User: How does a nanobody hold on to a patch of glutathione-dependent peroxiredoxin where greasy side chains lie among charged groups and exposed backbone?

The target is: MAIQIGDTLPNVNLYELSDQGPVALSTESLFSDKKVVIFALPGAFTPTCSAAHVPGFVVNADKIKALGVDEIICVSVNDAWVMGAWGHQQNATALRMLGDGSADFTEAVDLVKDLTGAGMGVRSQRYALIAVDGVVTWIGIDPTGLDQSSAESVMAQL

The starting nanobody is: EVQLVESGGGLVQPGGSLTLSCAASGSVSNIYLMAWYRQAPGKKRELVAGILRSGYTFYADSVKGRFTISRDNAKNSVYLQMNSLRAEDTAVYYCAVIPGKFSPLKHWGQGTLVTVSS

Folding the sequences together gives this model.
């Protein structure tokens, strides 16, 4: 069942591209003692994700951080090489572009989207959440479209 | 083991107020998350409010502005002040705790019934 307000974030690794290649980051290291915004989407370089979802957070990143958010994290079922390249294309330096290539995080929060029919494999649903010290304090899920998981919707909850 | 005992439930008129209390006992120290959940007939259990050890509070949208959560760390107790009660608030209210940071397990109380009768 999907992660809900009041639940703790799972203890798994996410991967970020560094100058020395992909680095494993534990979710504890990412979330402990921090207020974070996590948003997730079906895939790097895909139309809605590239045209609207990431740009919305890029444009609003300073406002979101001014509201007390320590990190804005984008998660997708892609490897860190893909997420790094996509982050560069998107000029997303204010965001952490993290790969969930094995879907460990996506499966643990139970927000899987099966896109094998579109040749994309098992991916993430579109969602955004706010977490404080690893506890989910708000979540918005978009089974279709981009509404509850938008940067504007997240800011309304901060 | 952790034991949780809720109290303060009862019958109240719409627009009225109640305070719920929950005391934690057993092998408890420095409890990480204390929270209130509720379950109405035919509905899934839902979070009402939570409060972290740091004092940070969060609420379900449906109760924001009407309910206030607080905790007394010396007594290992959590409280829910419920104001402007509505018929839709009728439910069994459950105290829940997560003793340690990043623990996957919540501990639950037995529940206390709140009935808002119009």
């Amino acid at each position: 069942m999907a992660i809900q307000i009041g639940d703790t974030l799972p203890n798994v690794n996410l991967y970020e591209l560094s100058d020395q290649g992909p680095v494993a980051l534990s979710t504890e290291s990412l979330f402990s003692d921090k207020k974070v915004v996590i948003f997730a989407l079906p895939g790097a370089f895909t139309p809605t994700c590239s045209a609207a979802h990431v740009p919305g957070f890029v444009v609003n990143a300073d406002k979101i951080k001014a509201l007390g958010v320590d990190e804005i994290i984008c998660v997708s079922v892609n490897d860190a090489w893909v997420m790094g390249a996509w982050g560069h294309q998107q000029n997303a330096t204010a965001l952490r572009m993290l790969g969930d290539g094995s879907a460990d995080f996506t499966e643990a929060v139970d927000l899987v989207k099966d896109l094998t029919g579109a040749g994309m494999g098992v991916r993430s649903q579109r969602y955004a959440l706010i977490a404080v010290d690893g506890v989910v304090t708000w979540i918005g899920i978009d089974p279709t479209g981009l509404d509850q998981s938008s940067a504007e919707s997240v800011m309304a909850q901060l | 083991e952790v034991q949780l005992v809720e109290s303060g439930g009862g019958l109240v008129q719409p627009g009225g107020s109640l305070t719920l209390s929950c005391a934690a006992s057993g092998s408890v120290s420095n409890i990480y998350l204390m929270a209130w959940y509720r379950q109405a007939p035919g509905k899934k259990r839902e979070l009402v409010a939570g409060i972290l050890r740091s004092g940070y509070t969060f609420y379900a949208d449906s109760v924001k502005g009407r309910f206030t959560i607080s905790r007394d760390n010396a007594k290992n107790s959590v409280y829910l002040q419920m104001n402007s009660l509505r018929a839709e608030d009728t439910a069994v209210y459950y105290c829940a705790v997560i003793p340690g940071k990043f623990s996957p397990l919540k501990h639950w109380g037995q529940g206390t019934l709140v009935t808002v009768s119009s």

Advisor: It has to cover the nonpolar surface while giving partners to the polar groups it takes away from water. All structures and binding effects here are computed, not measured. Numbering is sequential along each chain, with no antibody scheme.

At the start, the binder's framework L47 and CDR2 residues L52, Y56 and F58 cover target I5, G6, V132, V135 and T137. In the binder's CDR3, K101 forms salt bridges with target D33 and D133, and K106 with target D7. Each design alters the best binder so far, called the parent.

User: What does S103→D do in CDR3?

Advisor: The modelled interface deteriorates sharply. Serine only grazes target T8, and with aspartate the binder cannot be placed reliably, so there are no new contacts to explain the loss.

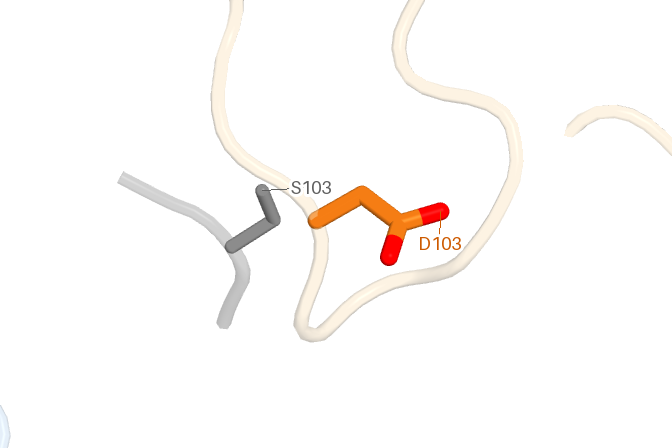
Binder S103→D is shown with the old side chain gray and the new one orange; target residues, blue in close-ups, are too distant to appear here. Each close-up shows one of several predicted models, with close polar atoms joined by dashes; a bond that most other predictions lack is treated as absent in the text.

User: And I98→Y, earlier in that loop?

Advisor: It is predicted to be very harmful. Isoleucine lightly brushes target G6 and T8, while the tyrosine design has no dependable placement. A large ring may be hard to accommodate here. The starting binder remains the parent.

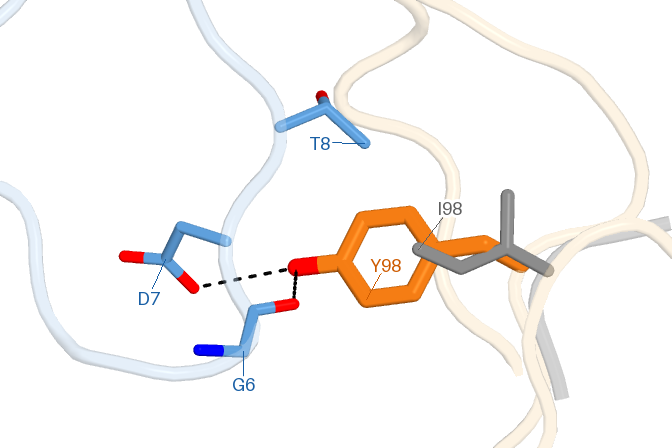
Binder I98→Y is shown beside target G6, D7 and T8.

User: What about P104→R, also in CDR3?

Advisor: The modelled interface improves, and this becomes the parent. Proline just reaches target T8, and arginine makes similarly faint contact with T8 and P10. That explains little, though a longer, positive side chain may suit a site with several acidic residues, and replacing proline may free the loop's backbone.

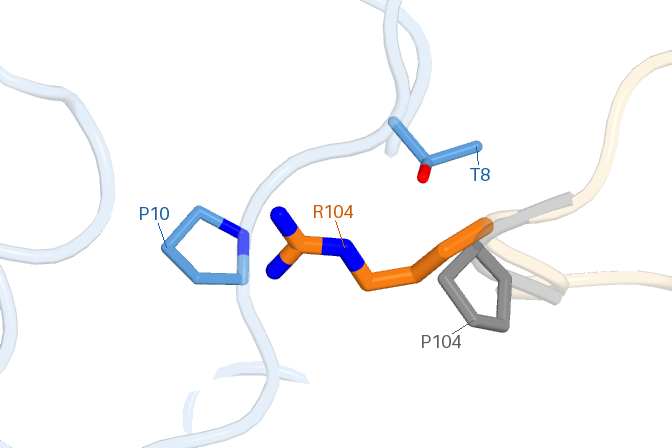
Binder P104→R is shown with target T8 and P10.

User: How does R104→K compare?

Advisor: The swap is predicted to be harmless, with no real gain, so the parent keeps arginine. Lysine skims target T8 and P10 just as arginine does, suggesting that either long, positive side chain serves in this setting.

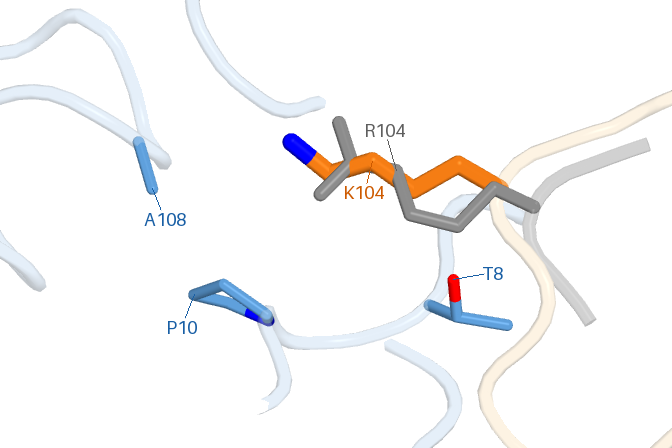
Binder R104→K is shown near target T8, P10 and A108.

User: What does I98→Y do with R104 present?

Advisor: Again the modelled interface deteriorates badly. Isoleucine's glancing contacts with target G6 and T8 give way to a ring resting against T8, and binder L33 gains contact with target V135. The added contacts don't explain the loss, but the bulk may disturb how the loop sits.

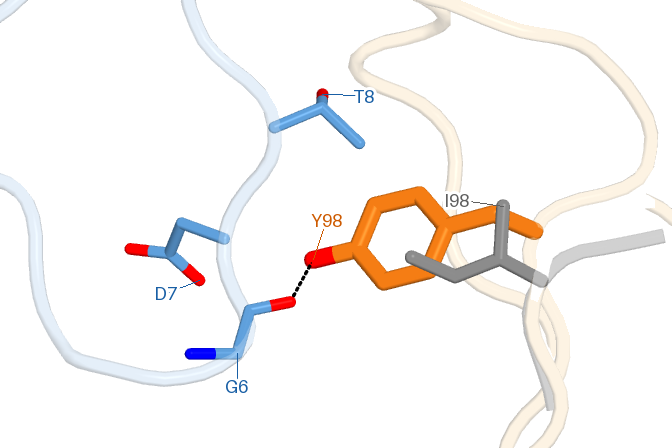
Binder I98→Y appears with target G6, D7 and T8.

User: What happens with K106→L, near the end of CDR3?

Advisor: This is predicted to be very harmful. Lysine donates a hydrogen bond to the backbone of target G6 and forms a salt bridge with D7. Leucine's side chain can do neither, and the binder's position becomes uncertain, so the lysine probably acts as a polar anchor.

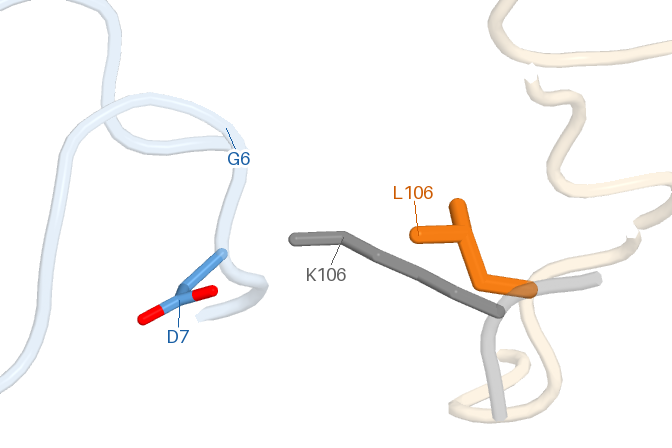
Binder K106→L is shown beside target G6 and D7.

User: And F58→L in CDR2?

Advisor: The modelled interface deteriorates. Phenylalanine spans target I5, G6, V135 and T137, whereas leucine keeps only T137, although binder I98 settles against target T8. The broad ring seems to bridge two stretches of target chain in a way the smaller leucine cannot.

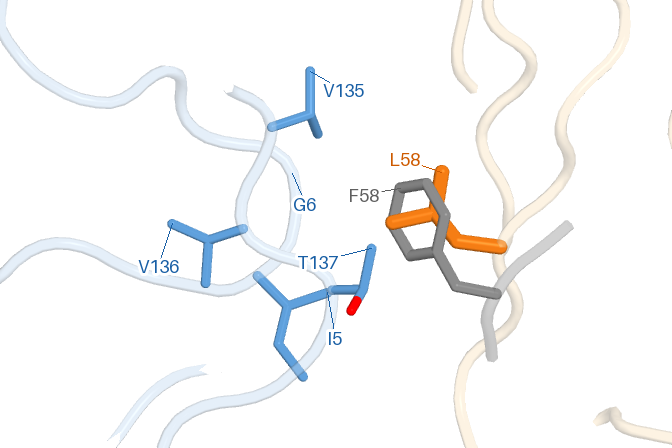
Binder F58→L is shown among target I5, G6, V135, V136 and T137.

User: What about Y56→L in the same loop?

Advisor: The predicted harm is large. Tyrosine hydrogen-bonds to target K35 and leans against V132, doing a polar and a nonpolar job at once. The leucine design has no trustworthy arrangement on the target, perhaps because both ring and hydroxyl are gone.

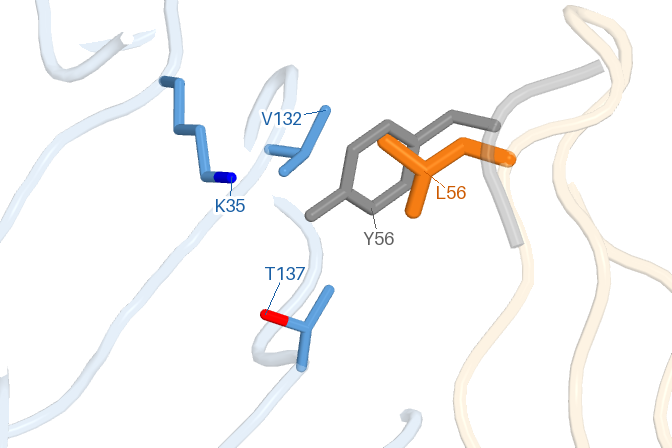
Binder Y56→L is shown with target K35, V132 and T137.

User: How does S103→D fare on the parent carrying R104?

Advisor: Here it is predicted to be helpful, and the new parent carries S103→D + P104→R. Serine and aspartate both hydrogen-bond to target T8 through their own backbone, so the differences lie nearby. Binder R104 gains a hydrogen bond to target T8 and closer contact with P10, while binder K101 settles against target S32.

Aspartate may help orient the neighbouring arginine. That would fit its very harmful predicted effect beside proline, and it shows why a swap must be judged in context.

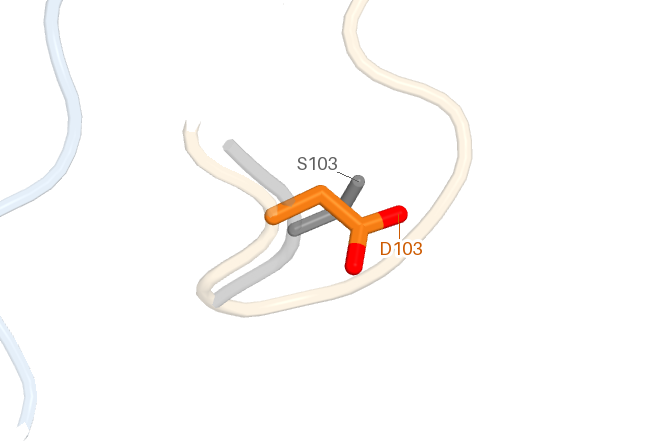
Binder S103→D is shown with no target residue near enough to draw.

User: What does L52→R do in CDR2?

Advisor: The modelled interface deteriorates severely. Leucine lies against target V132 and V135. With arginine the binder sits differently, and the new residue hydrogen-bonds to the backbone of target K65 and A66 and rests on A66. The valine patch probably cannot compensate for burying a charge.

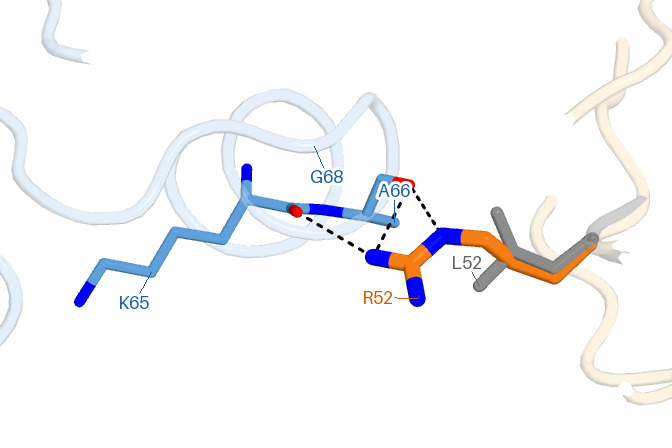
Binder L52→R is shown near target K65, A66 and G68, with the old binder overlaid on the new pose.

User: Back in CDR3, what about R104→L?

Advisor: It is predicted to be highly harmful. In this parent, arginine hydrogen-bonds to both the backbone and side chain of target T8, and lies along T8 and P10. Leucine keeps no consistent contact with the target, suggesting that hydrocarbon alone cannot replace arginine's reach and polar tip.

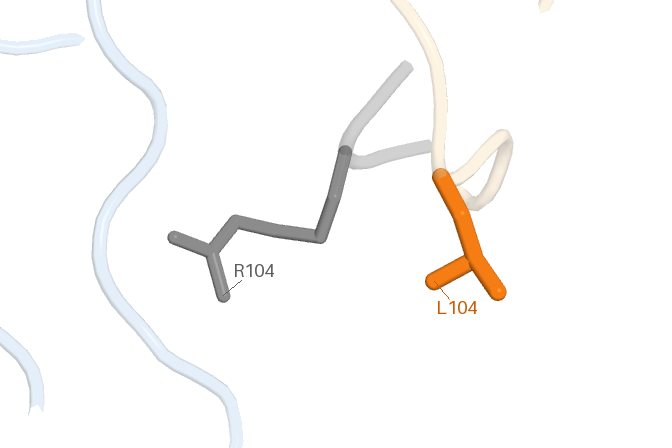
Binder R104→L is shown with the old binder overlaid on the new pose and no target residue close enough to draw.

User: And Y56→L on the current parent?

Advisor: Once more, the modelled interface deteriorates greatly. Leucine retains tyrosine's contact with target V132 but lacks its hydrogen bond to K35. Touching the valine is apparently not enough.

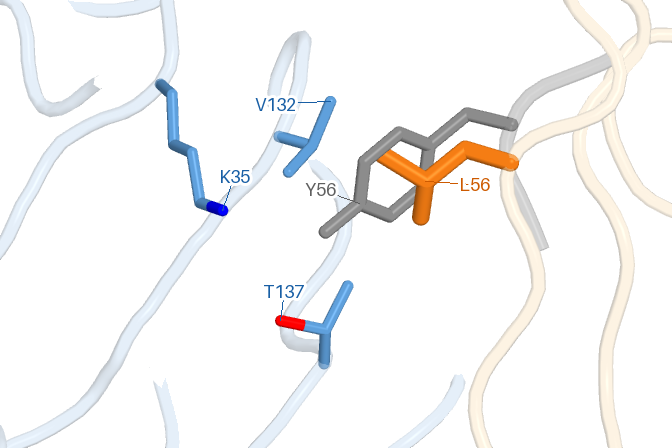
Binder Y56→L appears beside target K35, V132 and T137.

User: What follows from reversing a charge with R104→D?

Advisor: The swap is predicted to be harmful, so arginine stays. Its hydrogen bonds and packing at target T8 and P10 dwindle to a faint touch on T8, and binder K101 loses its packing against target S32. Since neutral leucine fares worse still, charge is unlikely to be the whole story; length and polarity may matter too.

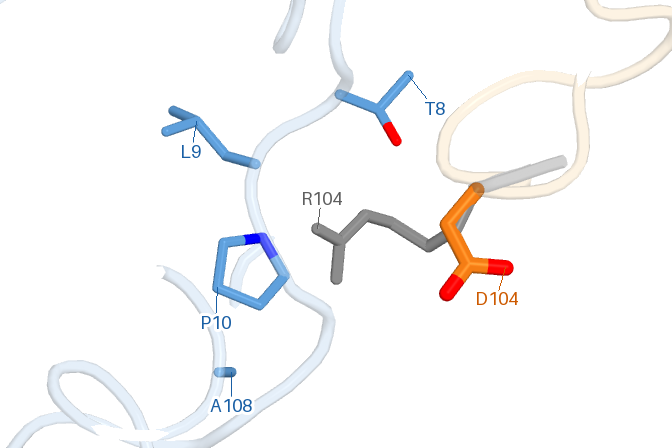
Binder R104→D is shown with target T8, L9, P10 and A108.

User: What does Y32→H do in CDR1?

Advisor: The modelled interface improves greatly, and H32 joins D103 and R104 in the parent. Both residues hydrogen-bond to the backbone of target D133, but tyrosine rests against V135 while histidine nestles against D133 itself. The smaller ring may fit that bond more comfortably. Still, binder K101 loses packing with target S32 and binder R104 loses one hydrogen bond to target T8, so the contacts don't account for the size of the gain.

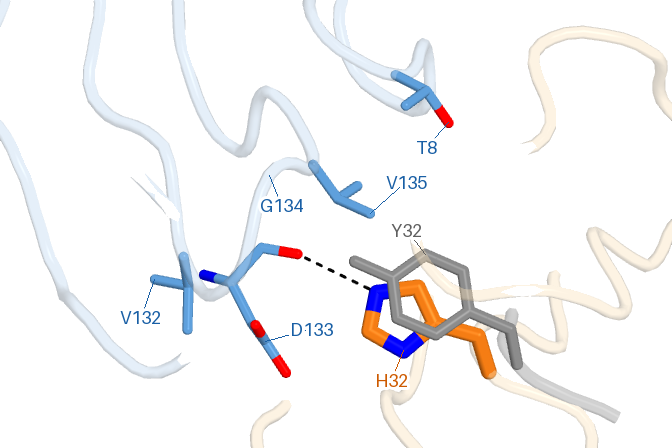
Binder Y32→H is shown among target T8, V132, D133, G134 and V135.

User: How about I98→V in CDR3?

Advisor: The modelled interface is essentially unchanged, and the parent keeps isoleucine. Valine still brushes target T8 but no longer G6, and binder L33 also loses contact with that glycine. This position seems to tolerate trimming much better than a bulky ring.

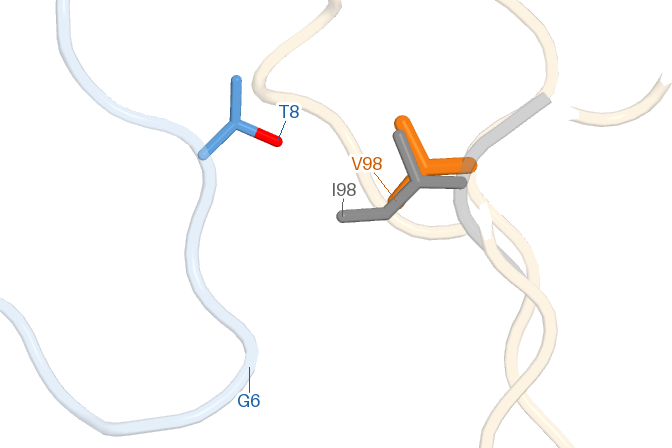
Binder I98→V is shown beside target G6 and T8.

User: What does adding a hydroxyl with F58→Y do in CDR2?

Advisor: It is predicted to be very harmful. Tyrosine covers the same target residues, I5, G6, V135 and T137, and binder Y56 and I98 gain packing against target T137 and T8, respectively. However, target G6 loses both its contact with binder L33 and its backbone hydrogen bond from binder K106. The hydroxyl may crowd this region, or be buried without a partner.

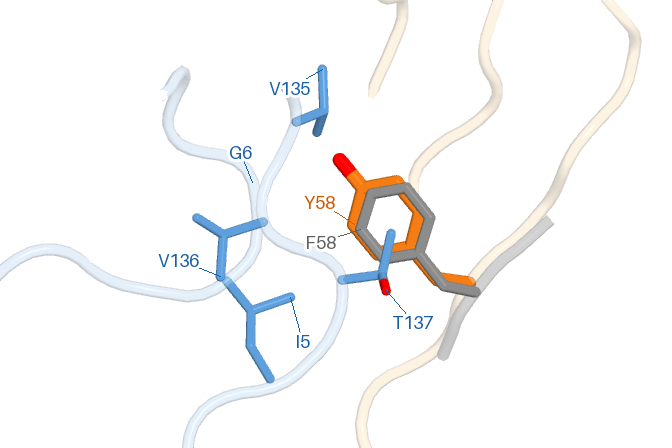
Binder F58→Y is shown with target I5, G6, V135, V136 and T137.

User: And Y56→W nearby?

Advisor: The modelled interface deteriorates, so tyrosine stays. Tryptophan keeps the contact with target V132 but lies against K35 without tyrosine's hydrogen bond. The loss is milder than with leucine, suggesting that an aromatic ring does part of the job and the hydroxyl adds to it.

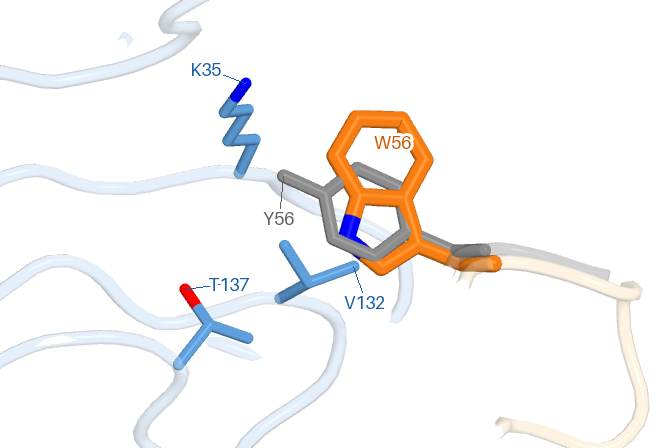
Binder Y56→W is shown near target K35, V132 and T137.

User: Which design comes out best overall?

Advisor: The one carrying Y32→H + S103→D + P104→R. Its interface is confidently modelled and is predicted to be far better than that of the starting binder.

Its sequence is: EVQLVESGGGLVQPGGSLTLSCAASGSVSNIHLMAWYRQAPGKKRELVAGILRSGYTFYADSVKGRFTISRDNAKNSVYLQMNSLRAEDTAVYYCAVIPGKFDRLKHWGQGTLVTVSS

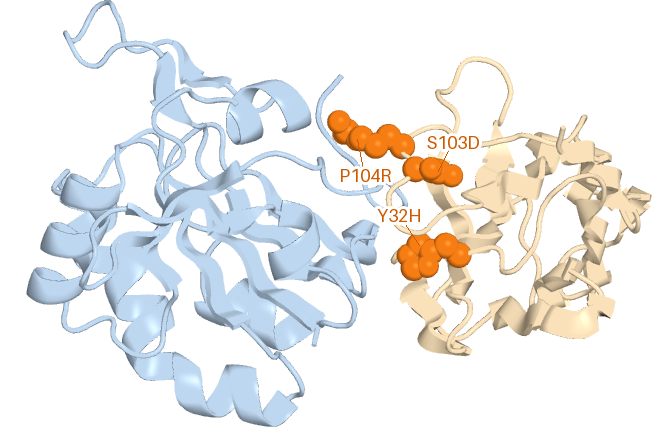
The whole final complex is shown with the target pale blue, the binder pale orange and the side chains that differ from the start as orange spheres.

User: So what does this target want from a binder?

Advisor: The predictions favor a closely fitted nonpolar core with specific polar partners around it. In the core, they favor binder L52 on target V132 and V135, and the plain aromatic ring of binder F58 across target I5, G6, V135 and T137. Around it, they favor binder Y56, with a ring for target V132 and a hydroxyl for K35; a compact histidine at binder 32 for the backbone of target D133; and a positive lysine at binder 106 for target G6 and D7.

Near target T8 and P10, they favor a long, positive side chain at binder 104, with aspartate at 103 helping when arginine is beside it. Binder L47, K64, K101 and F102 also make modelled contacts, but no swap tests them.

In the binder, the predictions argue against arginine at 52, a smaller or hydroxyl-bearing side chain at 58, tyrosine's bulk at 98, aspartate at 103 next to proline, and giving up the long reach and polar tips at 56, 104 and 106.